Client: The target is deoxyribose-phosphate aldolase, with this sequence: MKLNRYLDHTLLKPEATEQQIDQVVREALENHFYSVMVNPYWVKHVHAQLAGSDVATACVIGFPLGANTTAIKVAEAKQAIADGVDELDMVINIGELKGDHYDAVQQDIESVVTVGHTADKVVKVIIETALLTDGEIVKASEIVADAHADFVKTSTGFSTRGASVHDISLMKGAVQDRIGVKASGGIHTRDEALAMIDAGATRLGVSASMAIIGK

The starting minibinder is: MLEMFEENFAYAIEDLRGSGEEFAEAIRNRGGARGRMAVSAAYTVLKRARRRLRRLMRKFAKYLRENR

Predicted structure:
């Protein structure tokens, strides 16, 4: 299995320098990773460097807390699109999910999905599984699918844990073939990456991409 | 820039061709629950390859507009 095609090659550290971003871009170009995933500040820069390549530019929205207002998440998505982004990874309002305000969670997602899909962009939705019960993971995954996102995604990488096979299995069971599942956070080895794919993930958000492909 | 497009189109086209063969094989071997899962997984891979190629085509169209 060629794992490089599954990898969103990620650098989201707040202290990331331009030189570190450029290194991530070079690695993605050389190894045909699916995307370069960065904070929105870097989208225009990364997009320009990926000109002429099949590698996607991706960024995060309302990240990592998900507690931004919907209007701000929408504005951030619109700016990233104007800057050349291909894929957007937003975070749900976790507090509204835990408060059982499911319509509010869904409307927040739908607002960003509408912006992305109107511009023919992929939208992925982070539910932050580390903070959720099994029942909340299933419910959040169903909401994401009902909102017509392209993926439900496990983790920001900034919480107490990342993805697990258990999380992926719950998410895949909830969404079936309706939308994709992305595993992210704490995936460091080829065996861990393969285990997430076997559980149903079709995209991986990773910083250890070189180690995962054996380089 | 044109050399980079040439190389990346060749890669994307080969990825799509290979993904299409894997999908066709999965369909031929589709017996049982394992077969249905294999077809679904192969289709996801095929869609990914198609999206990569479409992205490259959009970038090339932009390049042509900007380099008239």
């Amino acid at each position: 299995m060629k794992l490089n095609r599954y990898l969103d090659h990620t650098l989201l550290k707040p202290e990331a320098t331009e030189q570190q971003i450029d290194q991530v871009v070079r690695e993605a170009l050389e190894n045909h990773f699916y995307s370069v995933m960065v904070n929105p500040y870097w989208v225009k820069h990364v997009h320009a460097q990926l000109a002429g390549s099949d590698v996607a530019t991706a960024c995060v929205i309302g990240f990592p807390l998900g507690a931004n207002t919907t209007a701000i998440k929408v504005a951030e998505a619109k700016q990233a699109i104007a800057d050349g982004v291909d894929e957007l990874d937003m975070v749900i309002n976790i507090g509204e999910l835990k408060g059982d305000h499911y319509d509010a969670v869904q409307q927040d997602i739908e607002s960003v999905v509408t912006v992305g899909h109107t511009a023919d962009k992929v939208v992925k939705v982070i539910i932050e599984t580390a903070l959720l019960t099994d029942g909340e993971i299933v419910k959040a995954s169903e909401i994401v699918a009902d909102a017509h996102a392209d993926f439900v995604k496990t983790s920001t990488g900034f919480s107490t844990r990342g993805a697990s096979v258990h999380d992926i299995s719950l998410m895949k069971g909830a969404v079936q073939d309706r939308i994709g599942v992305k595993a992210s956070g704490g995936i460091h080895t080829r065996d861990e990456a393969l285990a997430m794919i076997d559980a149903g993930a079709t995209r991986l958000g990773v910083s250890a991409s070189m180690a995962i492909i054996g380089k | 820039m044109l050399e980079m497009f040439e190389e990346n189109f060749a890669y994307a086209i080969e990825d799509l061709r290979g993904s299409g063969e894997e999908f066709a094989e999965a369909i031929r071997n589709r017996g049982g629950a394992r077969g249905r899962m294999a077809v679904s997984a192969a289709y996801t891979v095929l869609k990914r390859a198609r999206r990569r190629l479409r992205r490259l085509m959009r970038k090339f169209a932009k390049y042509l507009r900007e380099n008239r």

Consultant: All structures and binding effects discussed here are computed, not measured.

Client: Is predicted binding stronger or weaker with Y11->R in the binder's first helix?

Consultant: Weaker. Y11 hydrogen-bonds to target N4 and rests against target H32. With arginine, no reliable bound arrangement emerges, so I can only infer that a flexible, charged chain replaces the ring poorly.

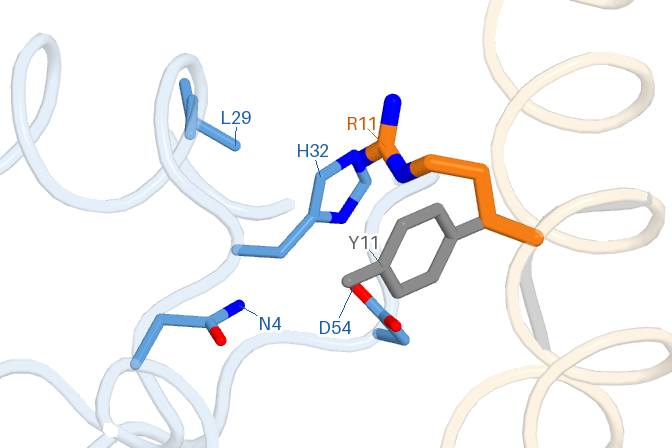
Y11->R overlaid on the parent's pose, with the old side chain gray, the new one orange, and target N4, L29, H32 and D54 blue. Throughout, dashed lines are the polar contacts of just the one model drawn; some don't hold up in repeat predictions, and the text doesn't count them.

Client: Is binding lost with Y11->D?

Consultant: Yes, predicted binding declines sharply, and the candidate's placement is uncertain. Aspartate is probably too short and polar to reproduce tyrosine's contacts with target N4 and H32.

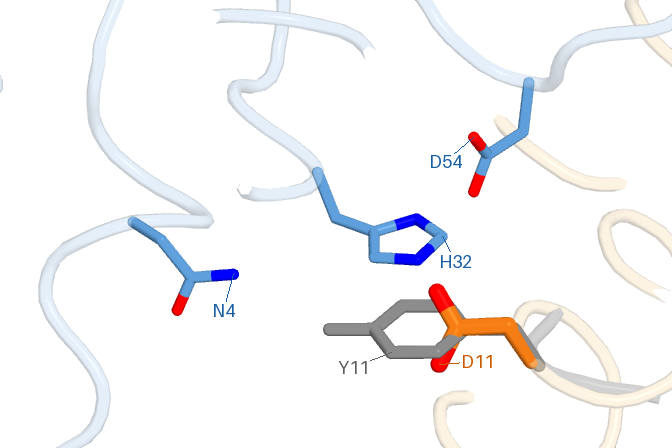
Y11->D overlaid on the parent's pose, near target N4, H32 and D54.

Client: Does T44->N, in the second helix, bind more tightly than the parent sequence?

Consultant: No, modelled binding is weaker. T44 sits against target T202, whereas the asparagine candidate has no dependable pose. The longer amide may fit this spot badly.

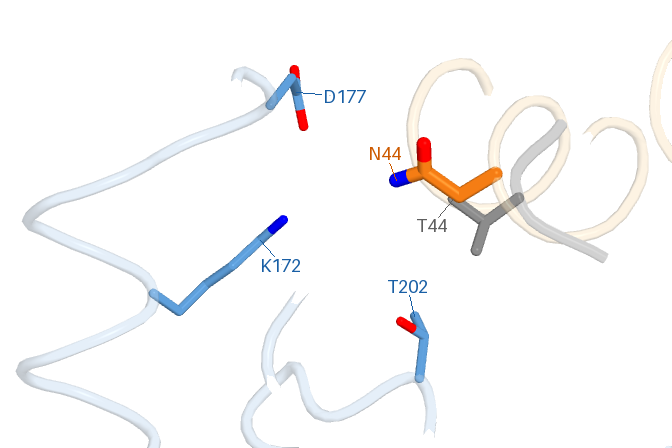
T44->N beside target K172, D177 and T202.

Client: Which word suits T44->S, stronger or weaker?

Consultant: Stronger, by a large predicted margin. Both residues lie against target T202, so the contacts don't explain the gain. Perhaps keeping the hydroxyl while shedding a methyl eases the fit. This candidate becomes the parent sequence.

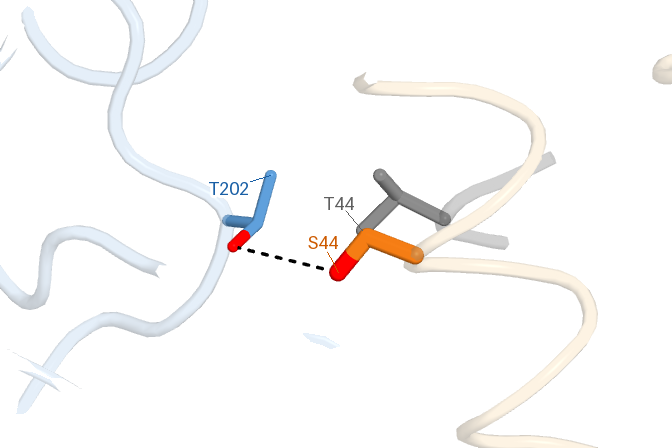
T44->S beside target T202.

Client: Does M37->I cost any binding?

Consultant: No, predicted binding is preserved. M37, in the second helix, only grazes target D198 and A199, and isoleucine makes no lasting contact, so there seems little to lose. Binder E22 gains a salt bridge to target R5, but with no net benefit, M37 stays.

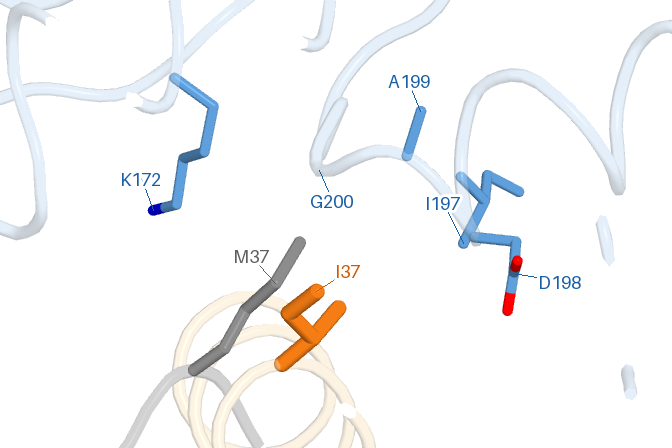
M37->I near target K172, D198 and A199.

Client: Does the Y11->L candidate bind more tightly than its parent?

Consultant: No, it is expected to bind far more weakly. Tyrosine hydrogen-bonds to target N4 and leans on target R5 and H32, while leucine yields no trustworthy pose. Hydrophobic bulk alone is apparently insufficient here.

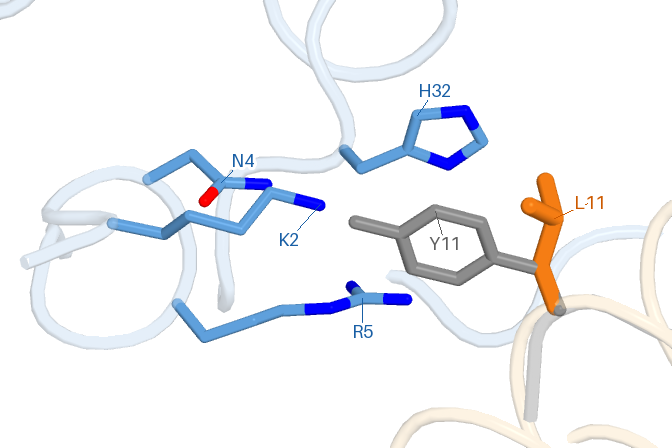
Y11->L overlaid on the parent's pose, near target K2, N4, R5 and H32.

Client: Stronger or weaker with R58->K, late in the second helix?

Consultant: Neither; the predictions are about equal. In this parent, R58 just brushes target D86. Lysine forms a salt bridge with target D120, but that brings no clear advantage, and R58 is retained.

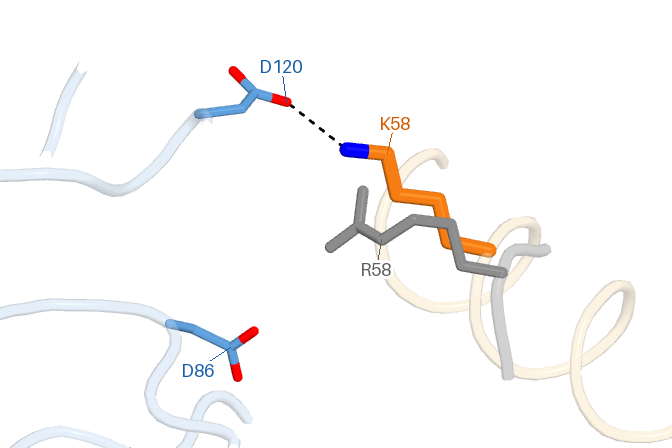
R58->K with target D86 and D120.

Client: Is binding lost with R52->L?

Consultant: Yes, computed binding falls steeply. From the second helix, R52 forms a salt bridge with target D54, although it also lies against the like-charged target R5. Leucine leaves the binder without a convincing placement, suggesting that the bridge outweighs the repulsion.

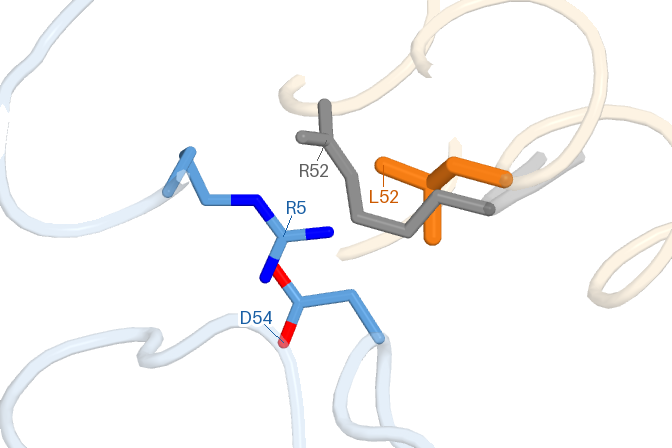
R52->L with target R5 and D54.

Client: Does M37->K tighten binding relative to the parent sequence?

Consultant: No, predicted binding is much weaker, with no reliable pose. Methionine's light touch on target D198 and A199 seems dispensable, given the isoleucine result. The added charge may be the trouble, possibly through repulsion from target K172.

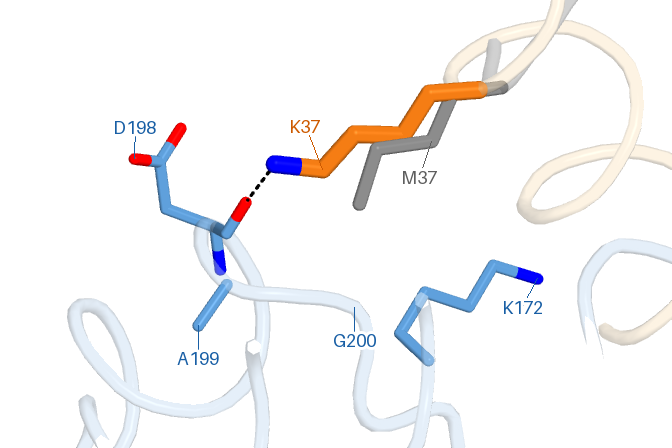
M37->K near target K172, D198 and A199.

Client: Pick the word for R52->F: stronger or weaker?

Consultant: Far weaker, as modelled, and the bound arrangement is uncertain. Like leucine, phenylalanine cannot pair with target D54, which again points to a need for arginine's charge.

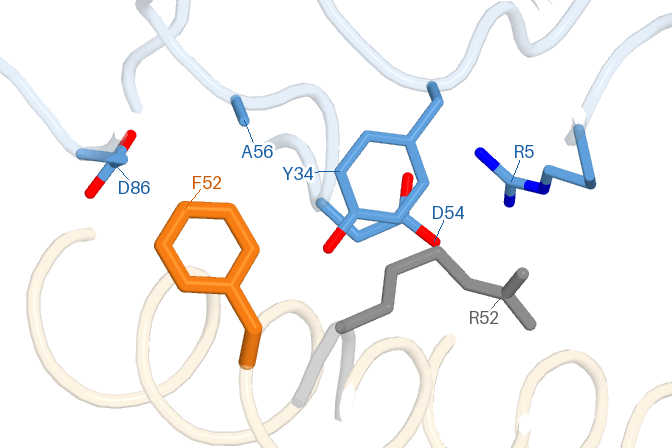
R52->F overlaid on the parent's pose, near target R5, Y34 and D54.

Client: Does binding suffer with K59->Y?

Consultant: Yes, a large decline is predicted. K59, in the second helix, hydrogen-bonds to the backbone of target L50, S53 and V55, where a helix gives way to a loop. Tyrosine instead lies against target H47, A51 and G52. That packing apparently cannot replace an ammonium group donating to several carbonyls at once.

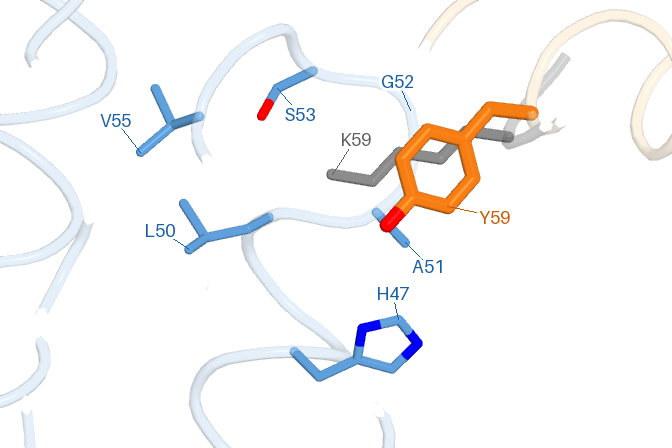
K59->Y with target H47, L50, A51, G52, S53 and V55.

Client: Does the R58->L candidate hold the target more tightly than its parent?

Consultant: No, predicted binding is essentially unchanged. Arginine's glancing contact with target D86 disappears, and leucine finds no steady partner. The position seems tolerant, and the parent sequence stands.

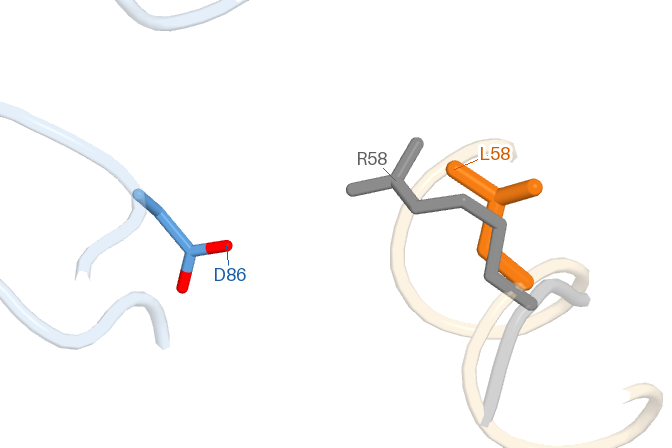
R58->L near target D86.

Client: Is G18->E, in the first helix, stronger or weaker?

Consultant: Much stronger in the prediction. Glycine has no stable contact, while glutamate forms salt bridges with target K2 and R5, plausibly complementing that basic patch. Binder Y11 also gains a hydrogen bond to target R5, and binder R52 no longer crowds that residue's charge. This substitution joins T44->S in the parent sequence.

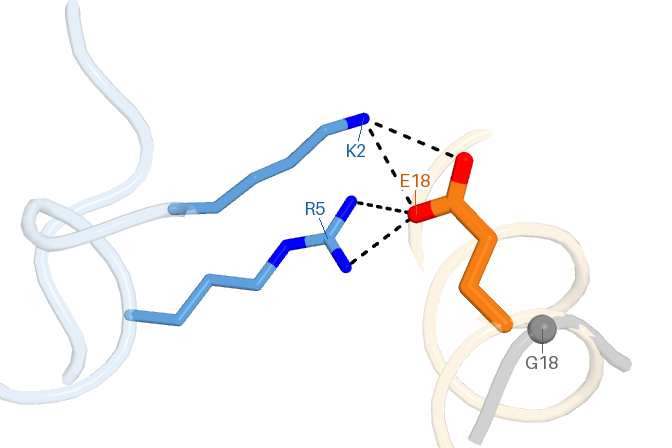
G18->E with target K2 and R5.

Client: Is binding lost with R55->N?

Consultant: Yes, modelled binding declines. R55 reaches from the second helix to hydrogen-bond with target Y34 and the D54 backbone, lying along target V55, A56 and D86. Asparagine merely skims D86, probably for lack of length. New bonds between binder R51 and target D120 do not make up the difference.

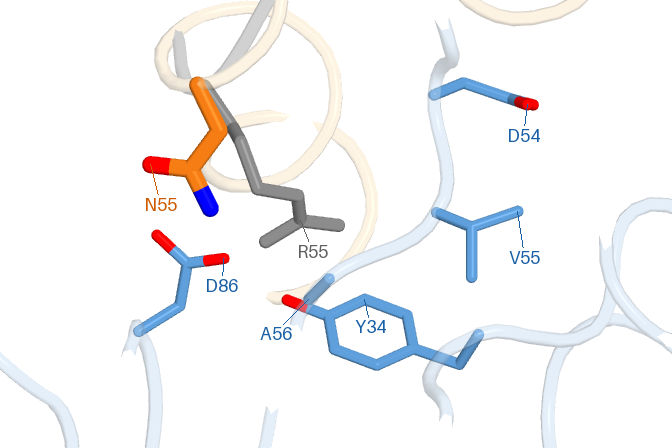
R55->N with target Y34, D54, V55, A56 and D86.

Client: Does Y11->F bind more tightly than the parent sequence?

Consultant: No, it is predicted to be weaker. Phenylalanine rests against target R5 and H32 but lacks tyrosine's hydrogen bonds to target N4 and R5. Unlike the other replacements here, it keeps a defined pose, suggesting that the ring seats the helix and the hydroxyl adds to the hold.

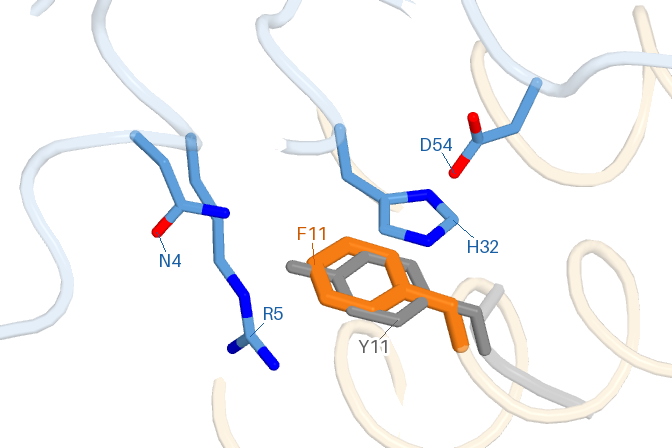
Y11->F with target N4, R5, H32 and D54.

Client: Stronger or weaker for R48->S, in the second helix?

Consultant: Stronger, as computed. R48 hydrogen-bonds to the backbone of target R5 and presses against target R5, Y6 and Y34. Serine stays against Y34, bonds to it through its own backbone, and hydrogen-bonds to target R203.

Contacts shift elsewhere too: binder N8 moves its hydrogen bond from the backbone of target G52 to that of D54, binder S19 bonds to target R5, and binder Y11 loses its hydrogen bonds. The smaller residue may let the helices settle differently. This substitution is carried forward.

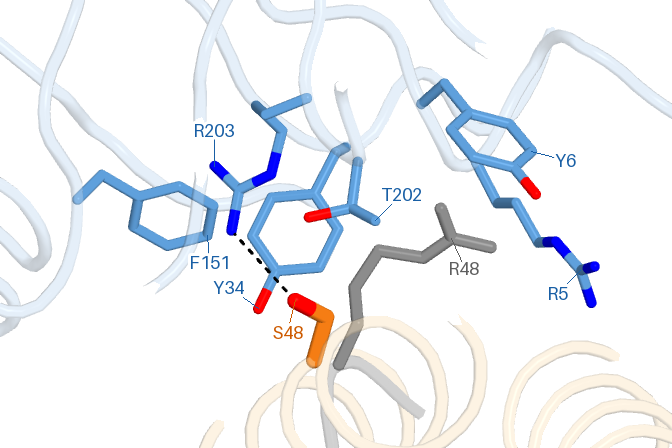
R48->S with target R5, Y6, Y34 and R203.

Client: Does K59->I give up binding?

Consultant: Yes, predicted binding drops. Lysine's hydrogen bonds to the backbone of target L50, S53 and V55 vanish, and isoleucine scarcely reaches target G52 and S53. As with tyrosine, losing the ammonium group is the likely cause.

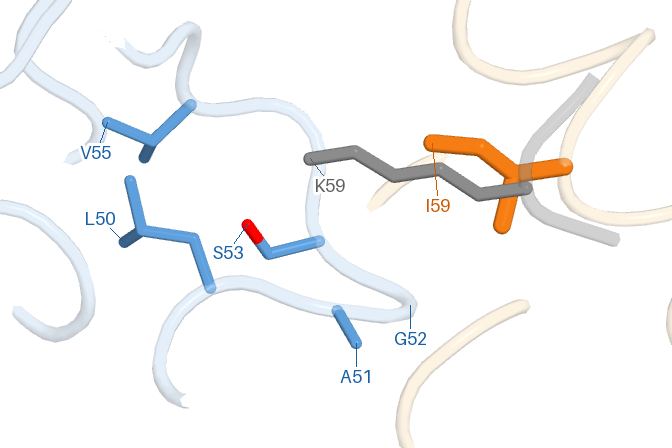
K59->I with target L50, G52, S53 and V55.

Client: Which candidate is best overall?

Consultant: The one combining T44->S, G18->E and R48->S. It has a confidently modelled interface and is predicted to bind far better than the start.

Its sequence is: MLEMFEENFAYAIEDLRESGEEFAEAIRNRGGARGRMAVSAAYSVLKSARRRLRRLMRKFAKYLRENR

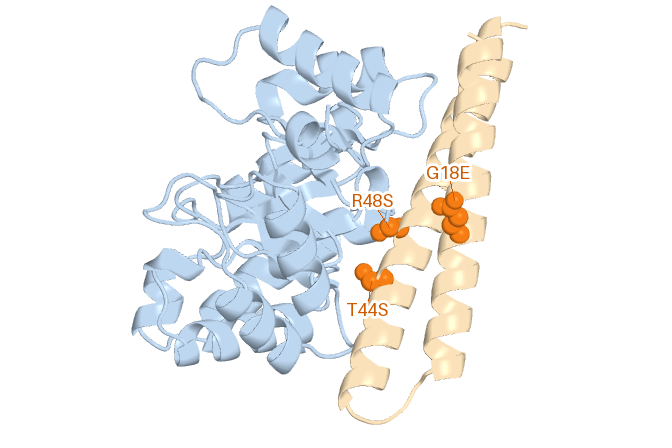
The whole final complex, with the target pale blue, the binder pale orange, and side chains that differ from the start as orange spheres.

Client: What does this target want from a binder?

Consultant: The predictions favor serines at binder positions 44 and 48, where small hydroxyl side chains hydrogen-bond to target T202 and R203. They also favor acidic residues on the first helix, facing target K2 and R5. E18 helps greatly when introduced, although in the final model the salt bridges to R5 come from binder D15 and E22, so the exact pairing is uncertain.

Around the target loop containing D54, they favor long, positive side chains: binder R52 for its salt bridge, R55 for packing and backbone bonding, and K59 for the backbone carbonyls. Tyrosine is preferred at binder position 11, against target H32. Position 58 is more forgiving, accepting lysine or leucine.

The changes to avoid, by these predictions, are hydrophobic replacements at 52 or 59, asparagine at 44 or 55, lysine at 37, and any of the tried replacements for Y11, especially aspartate or leucine.